Interviewer: The target is a MarR family EPS-associated transcriptional regulator from Betaproteobacteria, possibly just one domain of it.

Target sequence: MTPEEQASFRLLRAVQQHPEYSQRELAQAVGLSLGRTNYVLRALIEKGWVKIDRFMQSTEKVNKTAYILTPTGLHHRLMLTRNYINRKKQEYAALESELAVLLAEEGEGARSKPVTGFGGPTQQ

Starting minibinder: DKKLERILIKAILKGLEEALENGMLEEFYKFLSKVEKEAKEKGMKKLVEYIKETKEFIEEQLSQ

Backbone model:
Amino acid sequence: MTPEEQASFRLLRAVQQHPEYSQRELAQAVGLSLGRTNYVLRALIEKGWVKIDRFMQSTEKVNKTAYILTPTGLHHRLMLTRNYINRKKQEYAALESELAVLLAEEGEGARSKPVTGFGGPTQQ
Amino acid sequence: DKKLERILIKAILKGLEEALENGMLEEFYKFLSKVEKEAKEKGMKKLVEYIKETKEFIEEQLSQ
């Protein structure tokens, strides 16, 4: 998953979980600069995955801009989530296999040389 | 109430997520039609718009 795809995924999740968040609040939640967040959000809006919603914030009594995930955006977020999980499962399986090999080598090395195993000259 | 509309929109999005994951789009569509009728009667314009958009999305998914 590219860095841009990861940023899009994280922003789509954040918008769904926090439809009241401003652009600045979203940037803080996903760990991106405000400028990068603006760029990615504009791209998501152009795709029709996110919509701008303006509302009166009751605590401050001012208009506030927030973001709403569209049904199409939700669909793409779910596809990105599935692809991310599948990639991570593959990475975990590969790591687990590598670890098993290394542990077997270490255990073999720990029992390394039965007395009968002095083939010695492997010294070099 | 604008707070109520936003709460309901969030609930609809969550319901759509569950319907997609469980293959229950037709059932959710019927539920949305009932909610749309009530939302229109109460003048909840943003909610009605979101429901219509969600129903259109479901129609597209079911036509494939």

Designer: Every structure and binding outcome here is a computed prediction rather than a measurement.

Interviewer: The binder's Phe57, in helix 3, rests against the target's Pro71, Thr72 and His75. Does F57I leave binding better or worse?

Designer: Worse, by prediction. Isoleucine reaches the same residues, while the binder's Gln61 gains a hydrogen bond to target His75 and its Arg6 loses one to target Pro19. A flat ring may cover this patch better than a branched chain. The starting sequence remains the working design.

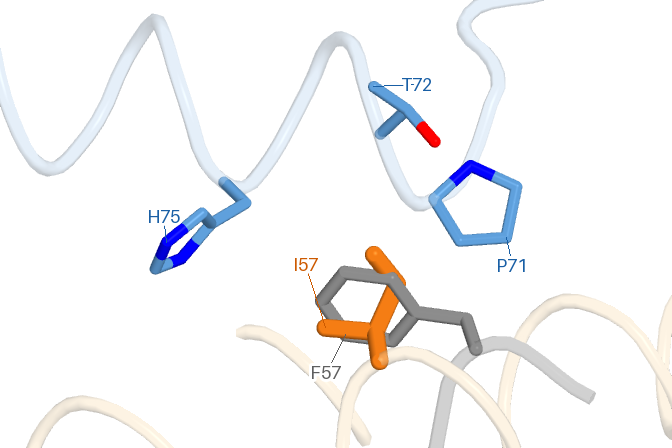
F57I beside target Pro71, Thr72 and His75, with the old side chain gray, the new one orange and target residues blue. These views use one predicted model apiece and draw its polar contacts as dashes; the discussion ignores those that don't recur across predictions.

Interviewer: Binder Lys40, in helix 2, has no steady contact with the target. How does K40R compare with the working design?

Designer: It probably matches it, so lysine stays. Arginine keeps the positive charge and finds no lasting partner either.

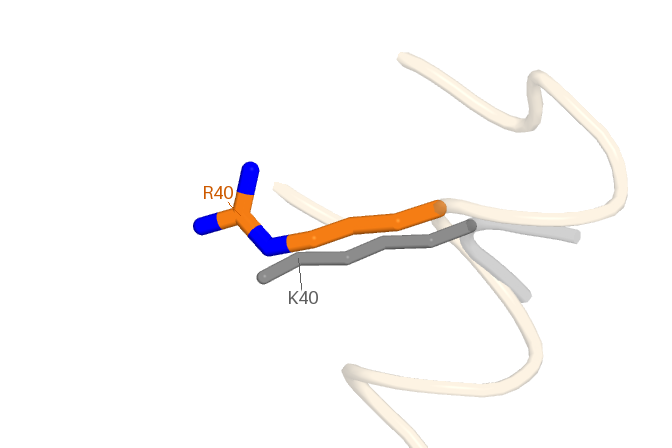
K40R, with no target residue near enough to draw.

Interviewer: Lys2, at the start of the binder's helix 1, also lacks a steady contact. Would K2E hurt the grip?

Designer: No, it is predicted to improve it, and Glu2 joins the working design. The glutamate only brushes the target's Phe55 and Met56, which hardly explains the gain. A negative charge often stabilizes a helix's amino end, and that may contribute.

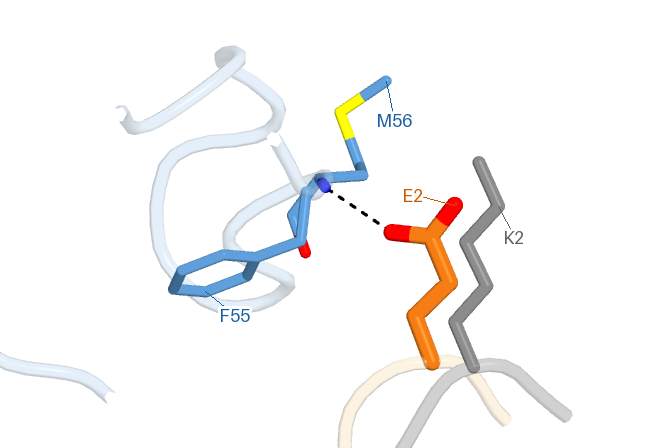
K2E near target Phe55 and Met56.

Interviewer: Binder Leu13, midway along helix 1, lies against the target's Gln16, Leu69 and Leu74. What is the expected outcome of L13D?

Designer: Greatly diminished binding, so the change is dropped. The mutant has no reliable modelled placement, leaving its contacts unknown. Putting a charge against two leucines probably costs aspartate its surrounding water with little in return.

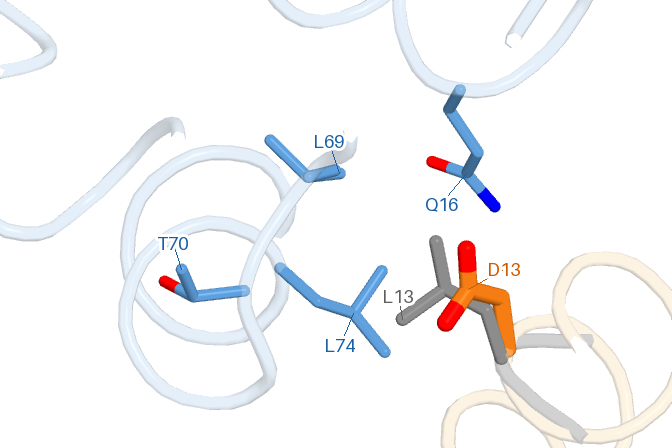
L13D laid onto the earlier design's pose, with target Gln16, Leu69, Thr70 and Leu74.

Interviewer: Does L13E, with a longer side chain among those same neighbors, bind more tightly than the working design?

Designer: No, predicted binding is far weaker, and leucine stays. Glutamate touches and hydrogen-bonds to the target's Gln16 but loses both leucines. The binder's Lys10 also leaves target Pro19 for a hydrogen bond to the Gln16 backbone. The new bonds apparently cannot make up for a charge at a greasy site.

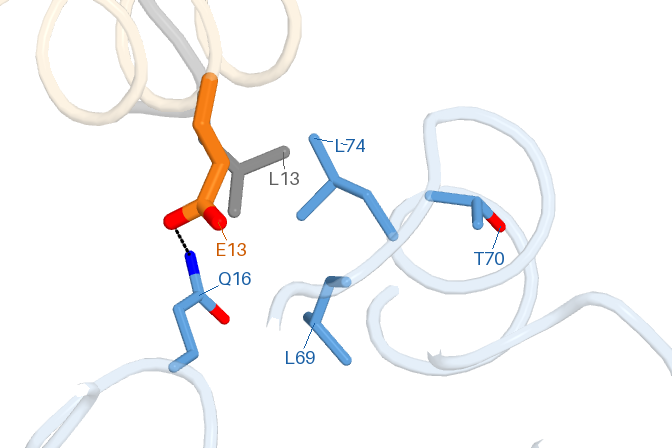
L13E with target Gln16, Leu69, Thr70 and Leu74.

Interviewer: Further along helix 1, binder Leu20 meets the target's Leu78. Does L20A weaken or strengthen the association?

Designer: It weakens it sharply in the prediction, so we keep leucine. No trustworthy arrangement of the complex emerges. Alanine is probably too short to reach the target's Leu78, and may also leave the binder's own helices less well supported.

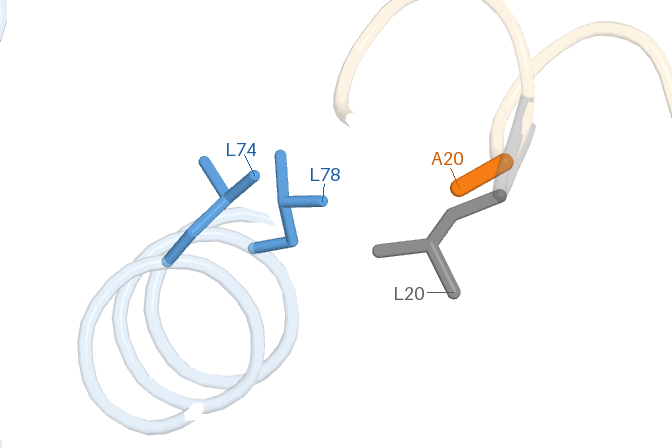
L20A with target Leu74 and Leu78.

Interviewer: Back at binder Leu13, against the target's Gln16, Leu69 and Leu74, is L13V better or worse?

Designer: Better, as modelled, and Val13 is carried forward. Valine keeps only the Gln16 contact in this structure, so the contacts don't account for the improvement. Unlike the two acids, it keeps the site nonpolar, and its shape may let the helix settle more comfortably.

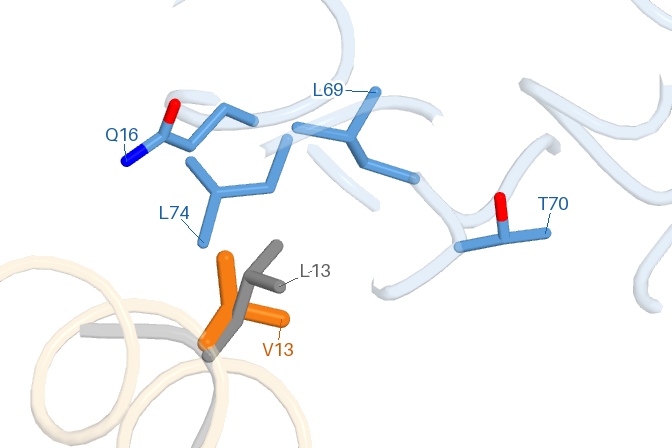
L13V with target Gln16, Leu69, Thr70 and Leu74.

Interviewer: The binder's Arg6, in helix 1, starts out with a salt bridge to target Asp53 and a hydrogen bond to Pro19, but in the working design it just leans on Phe55. How does R6L fare?

Designer: It probably outperforms the working design, and we adopt it. Leucine nestles among the target's Pro19, Glu20, Phe55, Ala66 and Ile68. The binder's Ile9 now meets target Phe55, and its Glu2 lies against target Met56, forming a backbone-to-backbone hydrogen bond. This largely nonpolar pocket seems to suit a compact hydrophobic group better than a long, charged one.

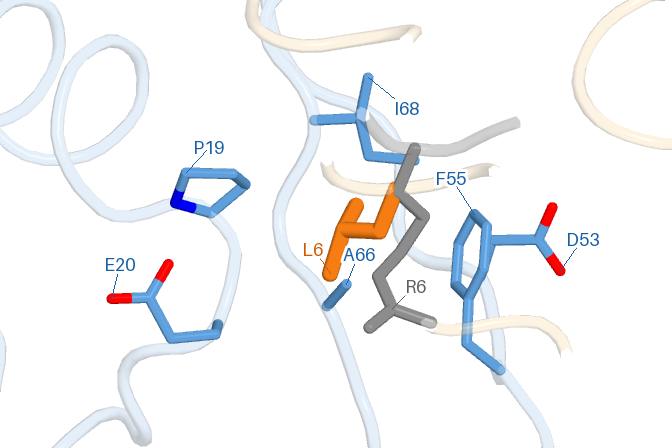
R6L with target Pro19, Glu20, Asp53, Phe55, Ala66 and Ile68.

Interviewer: Binder Glu21, in helix 1, just grazes the target's Leu78. Would E21I hurt binding?

Designer: No, binding is expected to hold steady, and glutamate stays. Isoleucine makes no lasting contact. Elsewhere, target Leu74 trades the binder's Val13 for its Leu20, and binder Tyr50 reaches target Lys51. Position 21 seems too peripheral for a greasy side chain to help.

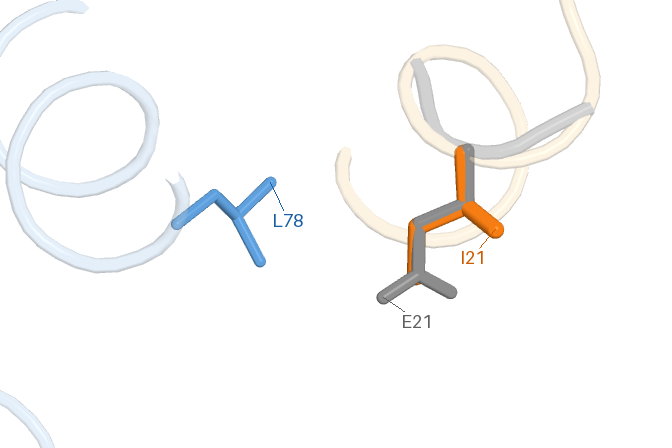
E21I near target Leu78.

Interviewer: Binder Glu2 now sits against the target's Phe55 and Met56 and hydrogen-bonds to the Met56 backbone. What do you expect from E2V?

Designer: Probably diminished binding, so we keep glutamate. Valine touches both residues but loses the hydrogen bonds, including the one between backbones, although binder Lys46 gains some contact with target Asp53. With lysine also doing less well, glutamate may be useful both for steadying the helix end and for bonding to this target strand.

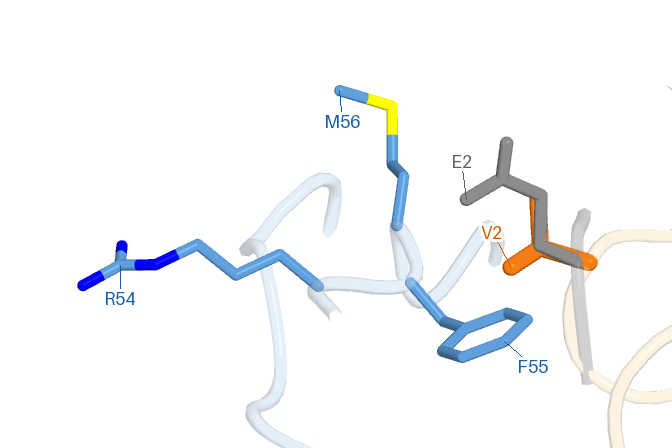
E2V with target Arg54, Phe55 and Met56.

Interviewer: Binder Leu6 occupies the pocket of target Pro19, Glu20, Phe55, Ala66 and Ile68. Does L6F bind more tightly?

Designer: No, the computed binding is weaker, and leucine stays. Phenylalanine keeps those neighbors except Ile68. The binder's Tyr50 picks up target Lys51, but its Glu2 loses the backbone pairing with target Met56. The rigid ring may be too bulky to sit as deeply, displacing the end of the helix.

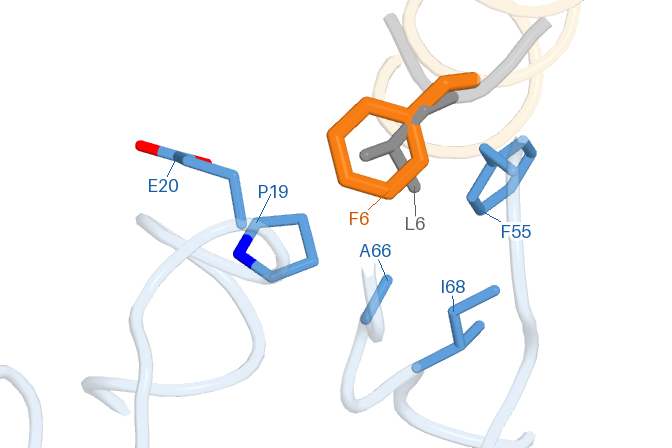
L6F with target Pro19, Glu20, Phe55, Ala66 and Ile68.

Interviewer: Return to binder Leu20 and its contact with target Leu78. Does L20M weaken or strengthen the association?

Designer: Neither, in the prediction, so the working design stands. Methionine keeps the target's Leu78 and adds His75, while binder Val13 slips off target Leu74. Taken with the alanine mutant, this suggests the position needs nonpolar bulk but is flexible about shape.

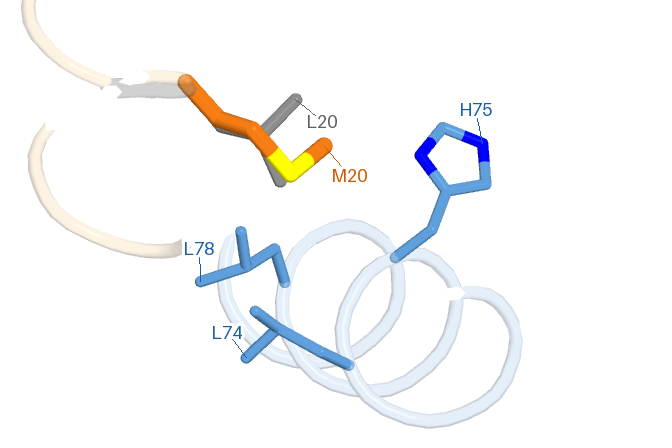
L20M with target Leu74, His75 and Leu78.

Interviewer: Binder Lys3, early in helix 1, makes only glancing contact with the target's Met56. Is K3E better or worse?

Designer: Predicted binding looks about equal, and lysine stays. Glutamate touches and hydrogen-bonds to the target's Gln57, but binder Glu2 loses its backbone pairing with target Met56. The gain and loss may cancel.

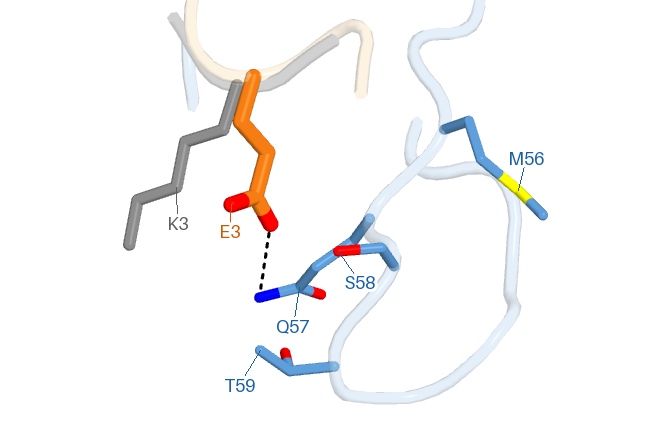
K3E with target Met56, Gln57, Ser58 and Thr59.

Interviewer: In the working design, binder Val13 touches the target's Gln16 and Leu74. How does V13I compare?

Designer: It probably matches it, so valine remains. Isoleucine keeps both contacts and adds the target's Leu69, the same set leucine had. Valine and isoleucine both branch next to the backbone, so that shape may matter more here than reach.

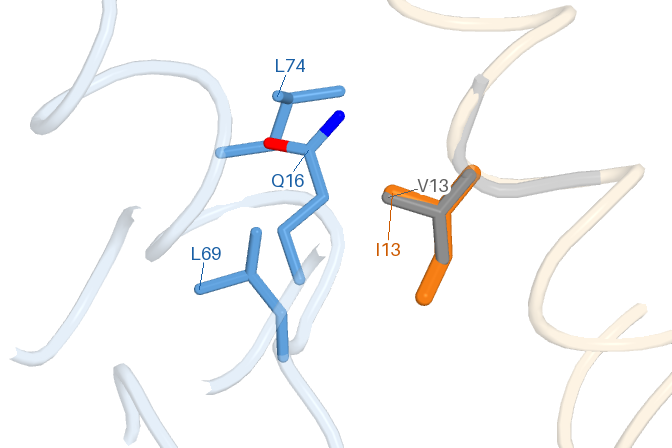
V13I with target Gln16, Leu69 and Leu74.

Interviewer: Binder Leu16, in helix 1, rests against the target's Pro71 and Leu74. Would L16I hurt the grip?

Designer: Yes, it is predicted to weaken binding, and we keep leucine. Isoleucine has the same partners, so the contacts offer no explanation. The early branch tolerated at position 13 may fit less snugly here.

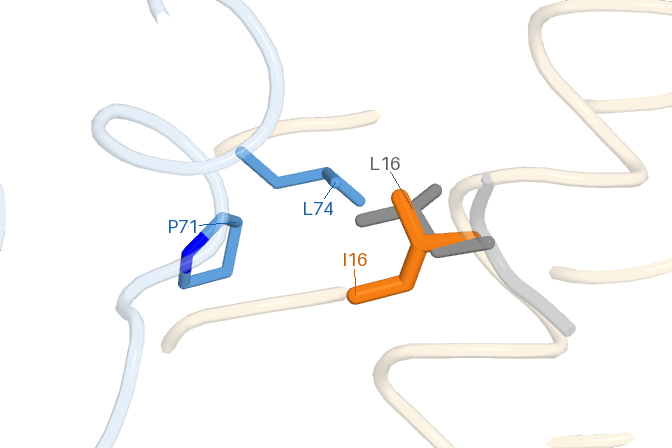
L16I with target Pro71 and Leu74.

Interviewer: Binder Lys30, in helix 2, has no steady partner on the target. What is the expected outcome of K30A?

Designer: Probably unchanged binding, and the change isn't kept. Alanine makes no lasting contact either, so this position appears to lie outside the interface.

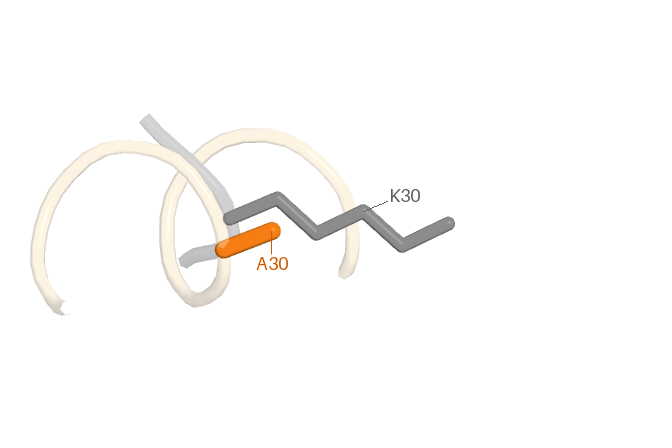
K30A, with no target residue within drawing range.

Interviewer: Binder Thr54, in helix 3, sits against the target's Pro71. Does T54A bind more tightly?

Designer: No, modelled binding is essentially unchanged, so threonine stays. Alanine only skims the target's Pro71, while binder Leu20 gains contact with target Leu74. The binder's Leu16, Tyr50 and Phe57 also surround that proline, which may make threonine dispensable.

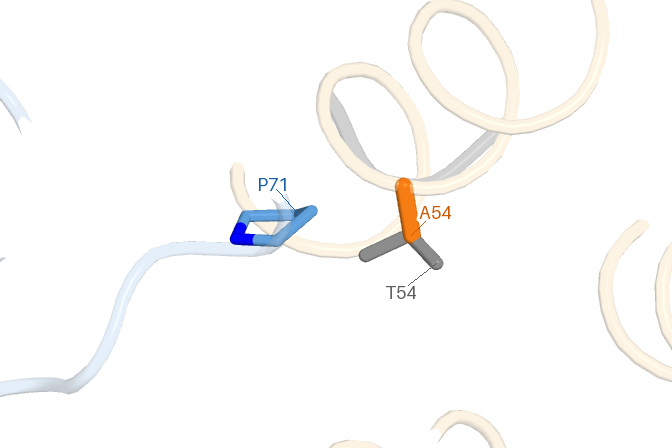
T54A beside target Pro71.

Interviewer: Which design comes out best overall?

Designer: The one carrying K2E, L13V and R6L. It is predicted to bind far better than the start, with a confidently modelled interface.

Final sequence: DEKLELILIKAIVKGLEEALENGMLEEFYKFLSKVEKEAKEKGMKKLVEYIKETKEFIEEQLSQ

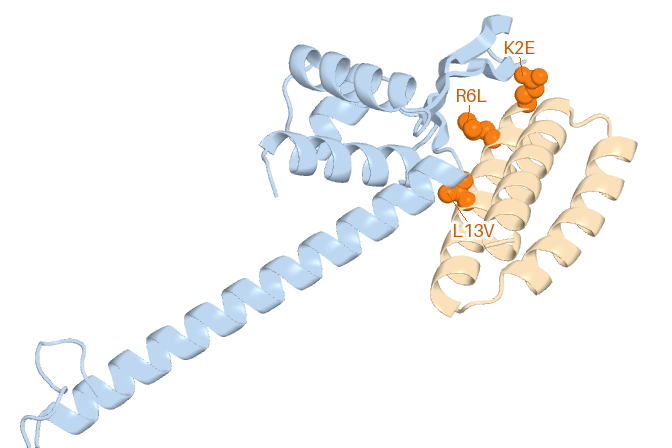
The whole final complex, with the target pale blue, the binder pale orange and side chains that differ from the start as orange spheres.

Interviewer: What does this target want from a binder?

Designer: The predictions favor a mostly nonpolar face formed by helices 1 and 3. On the binder, they favor leucine at 6 for the pocket around target Phe55 and Ile68, and valine or isoleucine at 13 beside target Gln16 and Leu74. They prefer leucine at 16 and phenylalanine at 57 around target Pro71, and leucine or methionine at 20 against target Leu78. At 2 they favor glutamate, next to the target's Met56 backbone.

The final model also has salt bridges from binder Glu17, Lys46 and Glu53 to target Arg77, Asp53 and Lys51, respectively, and binder Tyr50 against target Ile68 and Pro71. No mutant tests those binder residues, so their importance is uncertain.

Above all, the predictions argue against an acid at binder position 13 or alanine at 20. They also disfavor arginine or phenylalanine at 6, lysine or valine at 2, and isoleucine at 16 or 57. The changes tried at 3, 21, 30, 40 and 54 make little predicted difference, even when one adds a hydrogen bond.